User: I have a nanobody design against a CdiI immunity protein domain-containing protein from Alphaproteobacteria.

Target: MDDLAFALTRFLSGEGTSLATANSLEVLLDAAYPEDETVQDVVVDLASYRPGGGEFLFDTPEMQRRLSRLQTYLKTKS

Starting design: QVQLQESGGGSVQAGGSLKLSCAASGRTLSTYAVGWFRQAPGQDREFVATITRRGRTLYADSVKGRFTISRDNAKNTGYLQMNSLKPEDTAVYYCAAGLRAALRFEEDVDYWGQGTQVTVSS

Folding the sequences together gives this model.
């Protein structure tokens, strides 16, 4: 399991949902899929993530929903 | 090691337009996300817009539809086109660069410009 797949799996399980983990996912996704528009939309979403949420920010459950859809997308793509 | 220099600020009437530039030196801007923040007197520095290395953009709600961030990596320069300006847009505008994919918050920023004043009068 590469670093991206590991971090994604941990975020979705709830075991690694810190801001630091989200920032790592952002960087890993941006580097791995630089021309994939679906992935790049999630990269921007991660920039608005805060574990506690907030106005115009994604909380953990919302970010998990978006990352879950991304995981499914990535499986069908490869 | 990246130096950022803003230009294009000034005074305009409400409804007017300005285009800010952010020239980078020392290192190529192409490996950094670019952002613009602003600070009005007595206020905290607030996010305005960011553009990723790949050209994806994010805007504060207060400027969405009126401002456009762009970059020209060949010229090592970022831009902020500001249309339909309002008095509440009056602030010092700061260019930002960083290694994060997007610069939504001040802590995401690695390098700041010195700021350029924008004043919008009614």
């Amino acid at each position: 399991m590469d670093d991206l797949a590991f971090a994604l799996t941990r975020f979705l399980s709830g075991e690694g949902t810190s801001l630091a983990t989200a920032n790592s996912l952002e960087v890993l996704l941006d580097a791995a899929y630089p021309e994939d528009e679906t992935v790049q939309d999630v990269v921007v979403d991660l920039a608005s993530y805060r574990p506690g949420g907030g106005e115009f920010l994604f909380d953990t459950p919302e970010m998990q929903r978006r990352l879950s859809r991304l995981q499914t997308y990535l499986k069908t793509k490869s | 090691q990246v130096q950022l220099q803003e230009s294009g600020g000034g005074s305009v009437q409400a409804g007017g337009s300005l285009k800010l530039s952010c020239a980078a030196s020392g290192r190529t801007l192409s490996t950094y996300a670019v952002g613009w923040f602003r600070q009005a007197p007595g206020q905290d520095r607030e996010f305005v817009a960011t553009i990723t290395r790949r050209g994806r953009t994010l805007y504060a709600d207060s400027v969405k539809g009126r401002f456009t961030i762009s970059r020209d990596n060949a010229k090592n320069t970022g831009y902020l086109q500001m249309n339909s300006l309002k008095p509440e847009d009056t602030a010092v505008y700061y260019c930002a660069a960083g290694l994060r994919a997007a610069l939504r918050f001040e802590e995401d920023v690695d390098y700041w410009g010195q700021g350029t004043q924008v004043t919008v009068s009614s």

How does the binder sit on the target?

Advisor: The prediction finds no placement for it that can be trusted. Every structure and every effect on binding here is a computational judgment, not a measurement. Residues are numbered sequentially along each chain, not by an antibody scheme. Each candidate is built on, and compared with, the working design, meaning the best so far.

User: Does R54N leave the target bound more firmly than the starting design does?

Advisor: No, about as firmly, by prediction. This CDR2 change replaces a long, positive side chain with a short, neutral one. Neither version settles on the target, so there are no contacts to compare, and the working design stays.

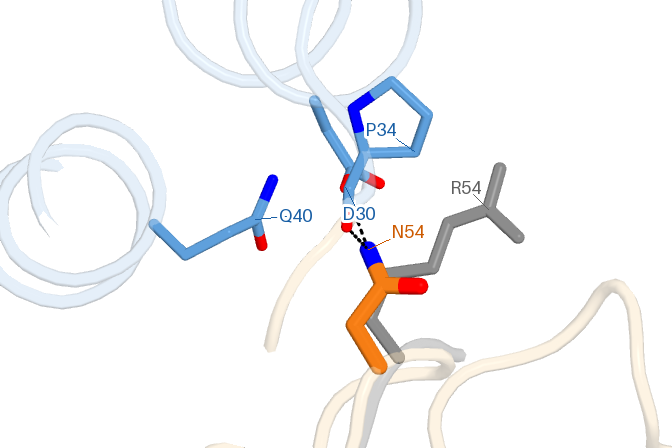
R54N near target D30, P34 and Q40, with the old side chain in gray, the new one in orange and target residues in blue. Throughout, dashed lines are the polar contacts of just the one model drawn; only those that persist from model to model count as bonds in the text.

User: Which direction does affinity move with R53Y and R56T?

Advisor: Downward, in the prediction, so neither is kept. Both remove positive charge from CDR2, which may be unfavorable against an acidic target, but there is no reliable pose to confirm that.

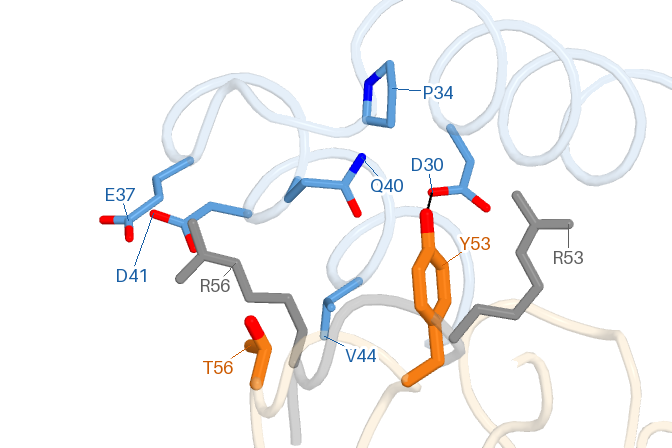
R53Y and R56T with target D30, P34, E37, Q40, D41 and V44.

User: In short, what is the expected effect of R104D?

Advisor: It is expected to diminish binding and is dropped. It reverses a charge in CDR3, again making the binder more negative. The placement remains uncertain, so no particular contact explains the loss.

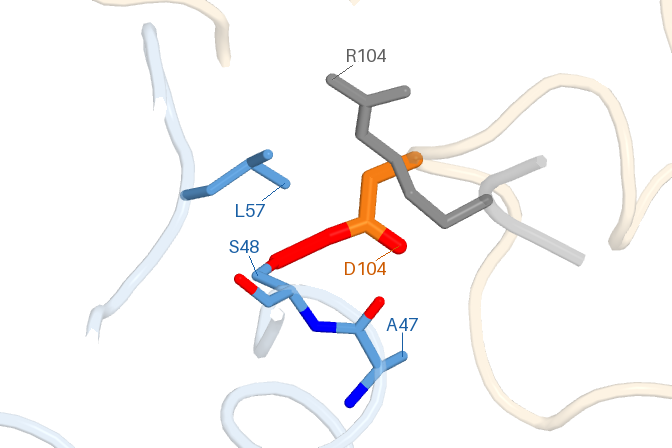
R104D with target A47, S48 and L57.

User: Do L58P and F105E help or hurt?

Advisor: They are predicted to hurt and are set aside. Proline restricts the CDR2 backbone, and glutamate puts a charge in place of a CDR3 aromatic ring. Either could be responsible, and the binder still has no dependable pose.

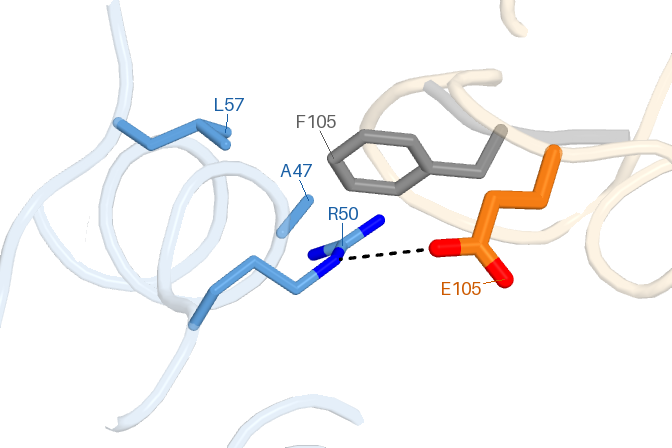
F105E with target A47, R50 and L57.

User: Rate T52I and E107P as a modification.

Advisor: Most likely harmful to predicted binding, so the starting design stands. CDR2 loses a hydroxyl, while CDR3 trades an acid for a rigid proline. Without a settled complex, the cause is unknown.

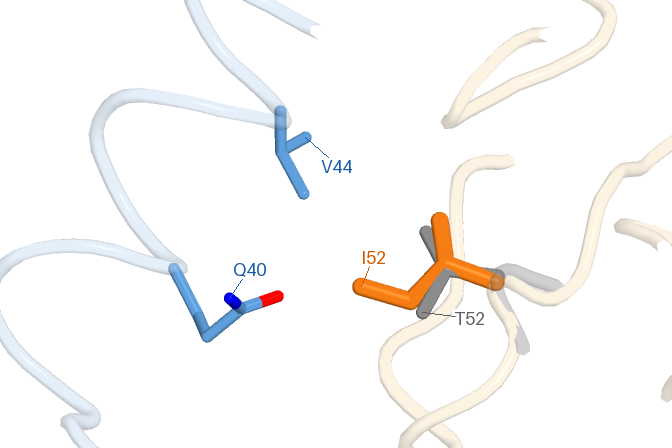
T52I with target Q40 and V44.

User: Is the target held more firmly with R56S?

Advisor: No, less firmly in the model, and the change is discarded. Neither version docks convincingly, but this single change suggests that the length or charge of the CDR2 arginine is useful.

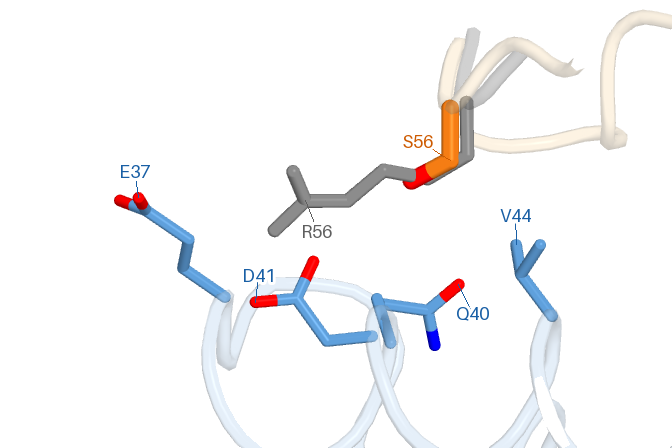
R56S with target E37, Q40, D41 and V44.

User: Which way does affinity go with A101P and A102V?

Advisor: Sharply upward, by prediction, and this becomes the working design. Where there was no credible pose, CDR3 now rests on a helical surface of the target. Binder P101 packs against target E26, V27 and D30. Binder V102 makes a backbone hydrogen bond to target E26 and nestles against V43, V44 and A47.

Proline may hold the loop in a suitable shape, while valine offers that nonpolar patch more surface than alanine does. The changes arrive together, so they share the credit.

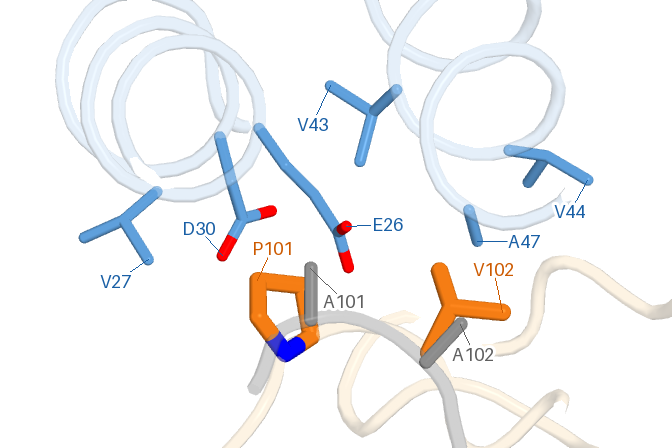
A101P and A102V with target E26, V27, D30, V43, V44 and A47.

User: What should I expect from P101F and F105Y?

Advisor: They are expected to diminish binding greatly, and both are rejected. In the working design, CDR3's P101 lies against target E26, V27 and D30, and its F105 against target R50 and L57. With the changes, the pose is no longer reliable. A bulky ring at 101 may fit poorly or release proline's hold on the backbone, though the added hydroxyl at 105 could also contribute.

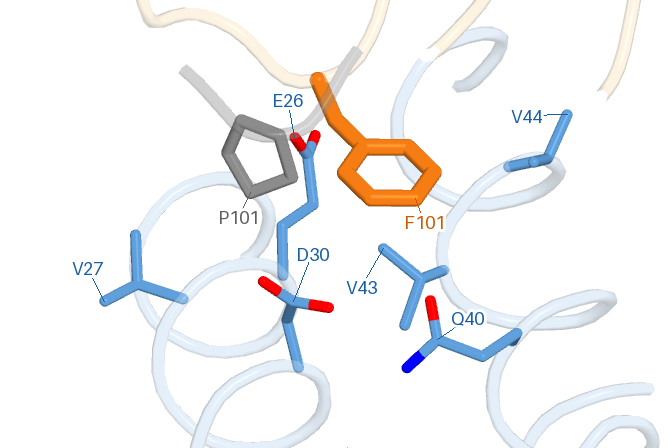
P101F with target E26, V27, D30, Q40, V43 and V44.

User: Do R56N and F105D help or hurt?

Advisor: They hurt, according to the model, and are not carried forward. Binder R56 forms a salt bridge with target D41, packs against E37 and hydrogen-bonds to its backbone. The shorter asparagine only grazes target Q40, D41 and V44.

Binder D105 gives up the ring's packing for a salt bridge with target R50, but binder E107 loses its own bridge to R50, and binder R104 ends up near that like charge. New contacts from binder R54 to target E35 and binder V102 to target E26 apparently do not make up the difference.

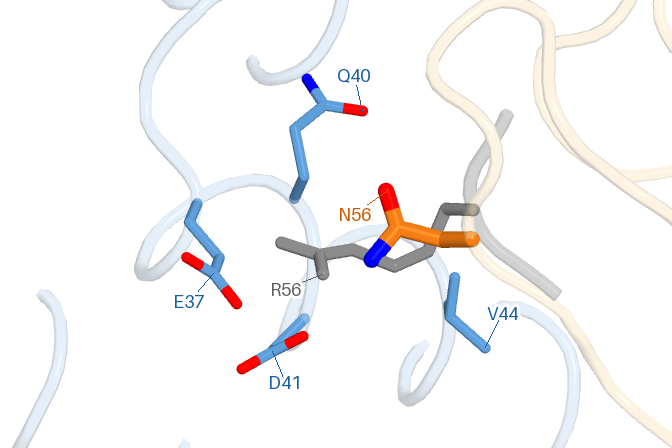
R56N with target E37, Q40, D41 and V44.

User: How would you rate T28S and T31D?

Advisor: Most likely beneficial in the prediction, and both join the working design. These CDR1 positions have no lasting contact with the target before or after. Binder R56 gains packing against target Q40, so the effect may be indirect, but the contacts do not really explain it or tell the two changes apart.

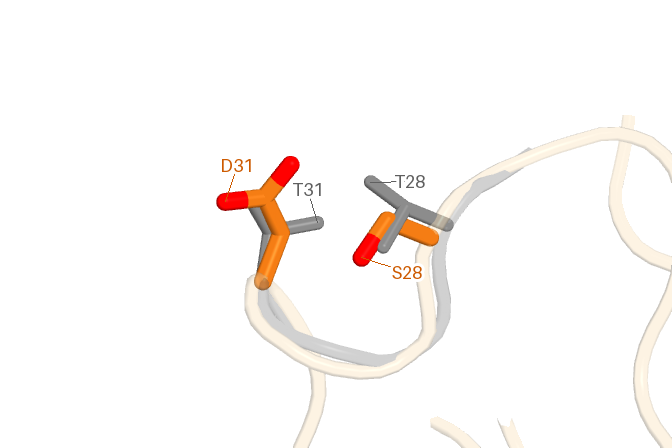
T28S and T31D, with no target residue close enough to be drawn.

User: Do R104V and F105W give a firmer hold on the target?

Advisor: No, the predicted hold is far weaker, so the working design is unchanged. In CDR3, V104 packs against target A47 as the arginine does. W105 keeps the phenylalanine's contacts with target R50 and L57 and adds a hydrogen bond to the backbone of A47. Those contacts do not account for the drop, and they show that an extra hydrogen bond need not mean a better design.

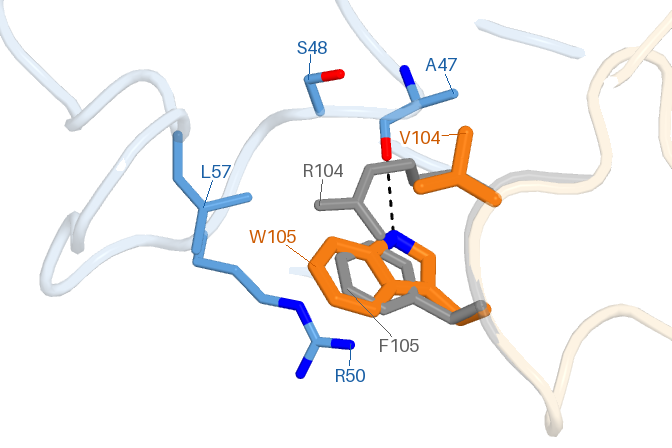
R104V and F105W with target A47, S48, R50 and L57.

User: Where does G55L take the affinity?

Advisor: Upward, as computed, and L55 enters the working design. Neither glycine nor leucine at this CDR2 position touches the target consistently. Its neighbors gain packing, however, binder R54 against target Q40 and binder R56 against target V44, while binder F105 loses touch with target L57. Replacing a flexible glycine may steady the loop that presents those arginines.

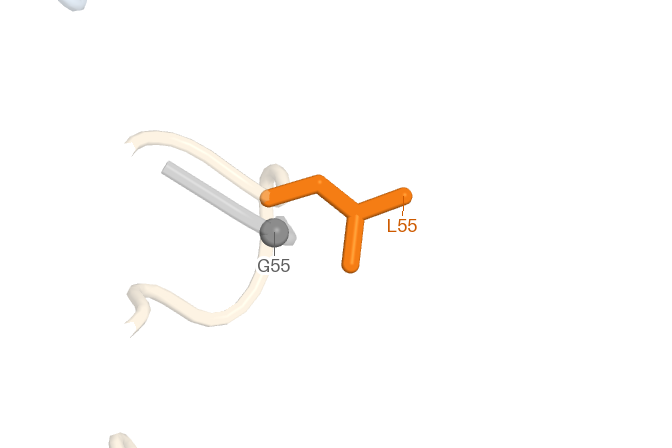
G55L, with no target residue close enough to be drawn.

User: Briefly, what is the expected effect of R56M and R100I?

Advisor: They are expected to diminish binding and are left out. Binder M56 still packs against target Q40 and V44 and touches D41, but cannot form arginine's salt bridge with it. In CDR3, R100 packs against target N23, hydrogen-bonds to its side chain and backbone, and forms a salt bridge with E26. Isoleucine merely packs against E26.

CDR2 also rearranges: binder R54 takes over the bridge to target D30 from binder R53, and trades its hydrogen bond to the target P34 backbone for one to the D30 backbone. Nonpolar packing seems a poor substitute for charge pairing here.

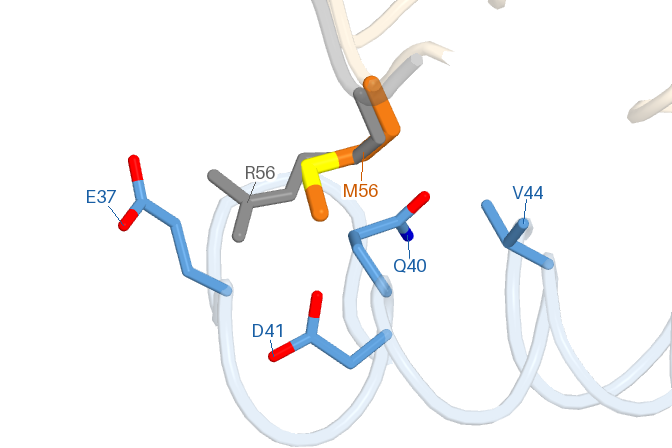
R56M with target E37, Q40, D41 and V44.

User: Do R53K and R104I help or hurt?

Advisor: They are predicted to hurt badly, and neither stays. Binder R53 forms a salt bridge with target D30, which lysine hardly reaches despite having the same charge. Binder I104 keeps the contact with target A47 and adds S48, and binder R56 gains a hydrogen bond to the target E37 backbone.

The lost bridge is a plausible cause. However, every candidate replacing R104 has also scored worse, so the blame cannot go to lysine alone.

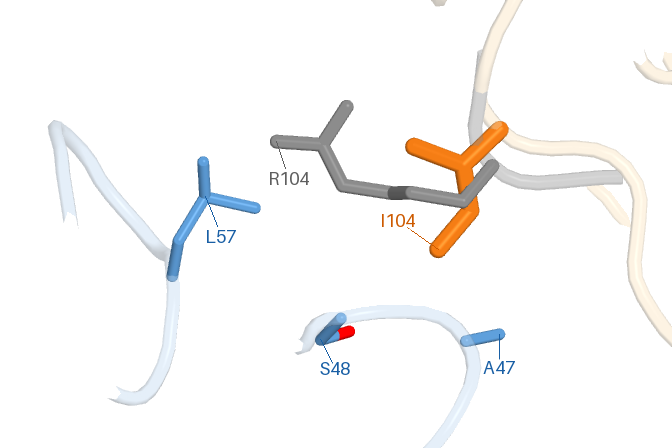
R104I with target A47, S48 and L57.

User: Rate P101A and R104P.

Advisor: Most likely very harmful to modelled binding, so both are dropped. The packing of binder P101 against target E26, V27 and D30, and of binder R104 against target A47, gives way to an uncertain pose. Moving the proline along CDR3 may distort the loop. Since both small and large replacements at 101 accompany a lost pose, proline's shape may matter more than size, although neither is tested alone.

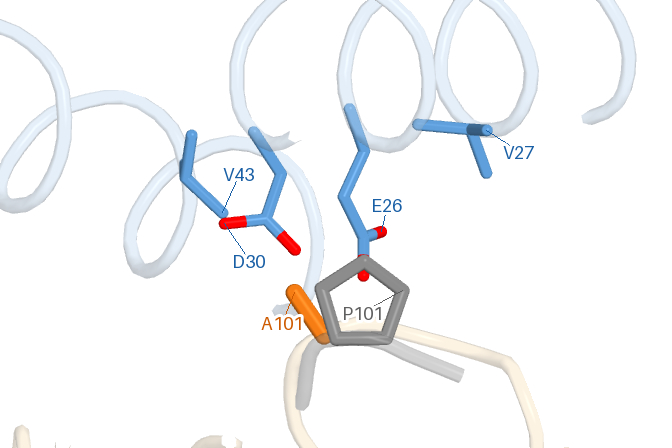
P101A with target E26, V27, D30 and V43.

User: Does E107D bind the target more firmly than the working design does?

Advisor: No, about as firmly in the prediction, and E107 stays. This CDR3 glutamate forms a salt bridge with target R50, whereas the shorter aspartate makes no persistent contact. That bridge, to a target loop, therefore appears to contribute little.

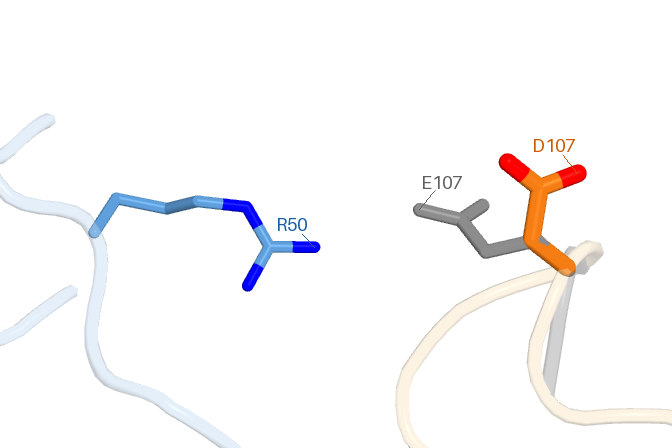
E107D with target R50.

User: Which direction does affinity move with R100K and F105E?

Advisor: Steeply downward, by prediction, and the pair is rejected. Binder K100 keeps a salt bridge with target E26 and packs against N23 and E26, but loses arginine's hydrogen bonds to N23. Binder E105 exchanges packing against target R50 for a salt bridge.

As with aspartate at 105, binder E107 loses its bridge and binder R104 sits close to target R50. Binder R56 gains a hydrogen bond to the target E37 backbone. The lost N23 bonds, the missing ring or both may explain the fall.

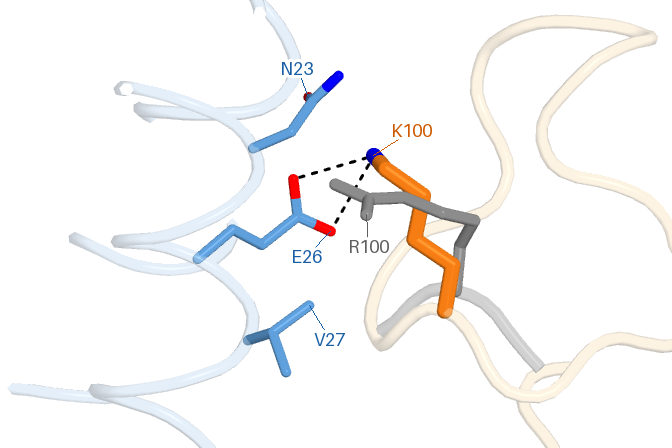
R100K with target N23, E26 and V27.

User: What effect is expected from R100Y?

Advisor: It is expected to diminish binding greatly, so arginine remains. Tyrosine hydrogen-bonds to target N23 and packs against N23, E26 and V27, but lacks both the bond to the N23 backbone and the salt bridge with E26. This single change isolates the importance of binder R100, probably because its flat, charged tip can pair with an acid while donating several hydrogen bonds.

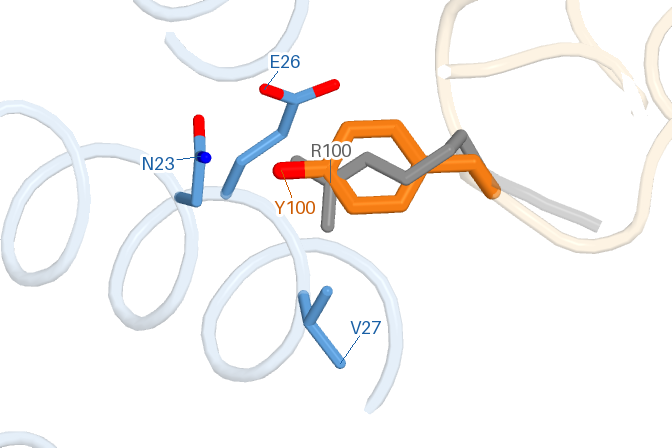
R100Y with target N23, E26 and V27.

User: Do R54N and R100N help or hurt?

Advisor: They hurt severely in the model and are not adopted. Binder N54 keeps the hydrogen bond to the target P34 backbone and the packing against Q40, but loses the P34 packing and the salt bridge with E35. Binder N100 hydrogen-bonds to target N23 and E26, without arginine's salt bridge or its bond to the N23 backbone. Binder R56 also loses contact with target V44.

Position 100 is the likelier cause, given the tyrosine result. R54N alone looks neutral, but only in a design without a settled pose.

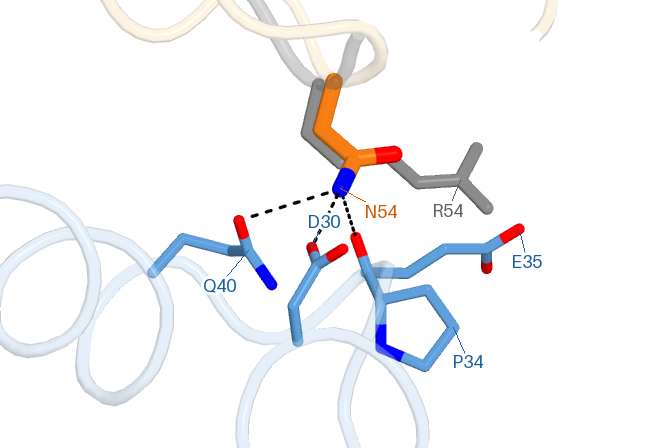
R54N with target D30, P34, E35 and Q40.

User: Which design comes out best overall?

Advisor: The one carrying T28S, T31D, G55L, A101P and A102V. It is predicted to bind far better than the starting design, with a confidently modelled interface.

Final design: QVQLQESGGGSVQAGGSLKLSCAASGRSLSDYAVGWFRQAPGQDREFVATITRRLRTLYADSVKGRFTISRDNAKNTGYLQMNSLKPEDTAVYYCAAGLRPVLRFEEDVDYWGQGTQVTVSS

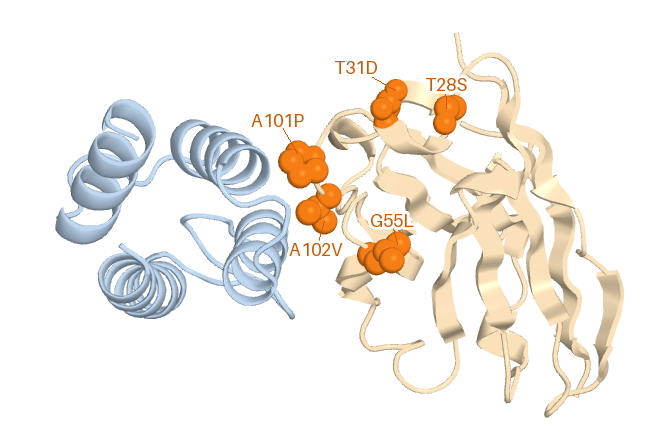
The whole final complex, with the target in pale blue, the binder in pale orange and the side chains that differ from the start as orange spheres.

User: What does this target want from a binder?

Advisor: The predictions favor a compact nonpolar center flanked by arginines. In CDR3, that means proline at 101 against target E26, V27 and D30, and valine at 102 against target V43, V44 and A47. Arginine at 100, engaging target N23 and E26, has the clearest individual support.

In CDR2, the favored design pairs R53, R54 and R56 with target D30, E35 and D41, respectively, though the evidence for R54 is weakest. Binder L58 adds packing against target V44, and framework D61 touches target F56. Leucine at 55 and the CDR1 pair S28 and D31 seem to help without steady contacts of their own.

The predictions also favor keeping binder R104 against target A47 and binder F105 against target R50, although F105 is only ever changed alongside another residue. Position 107 tolerates either acid. They argue against replacing P101, adding an acid at 105 to pair with target R50, or trading the arginines at 53, 56, 100 and 104 for other side chains, even where the replacement gains contacts.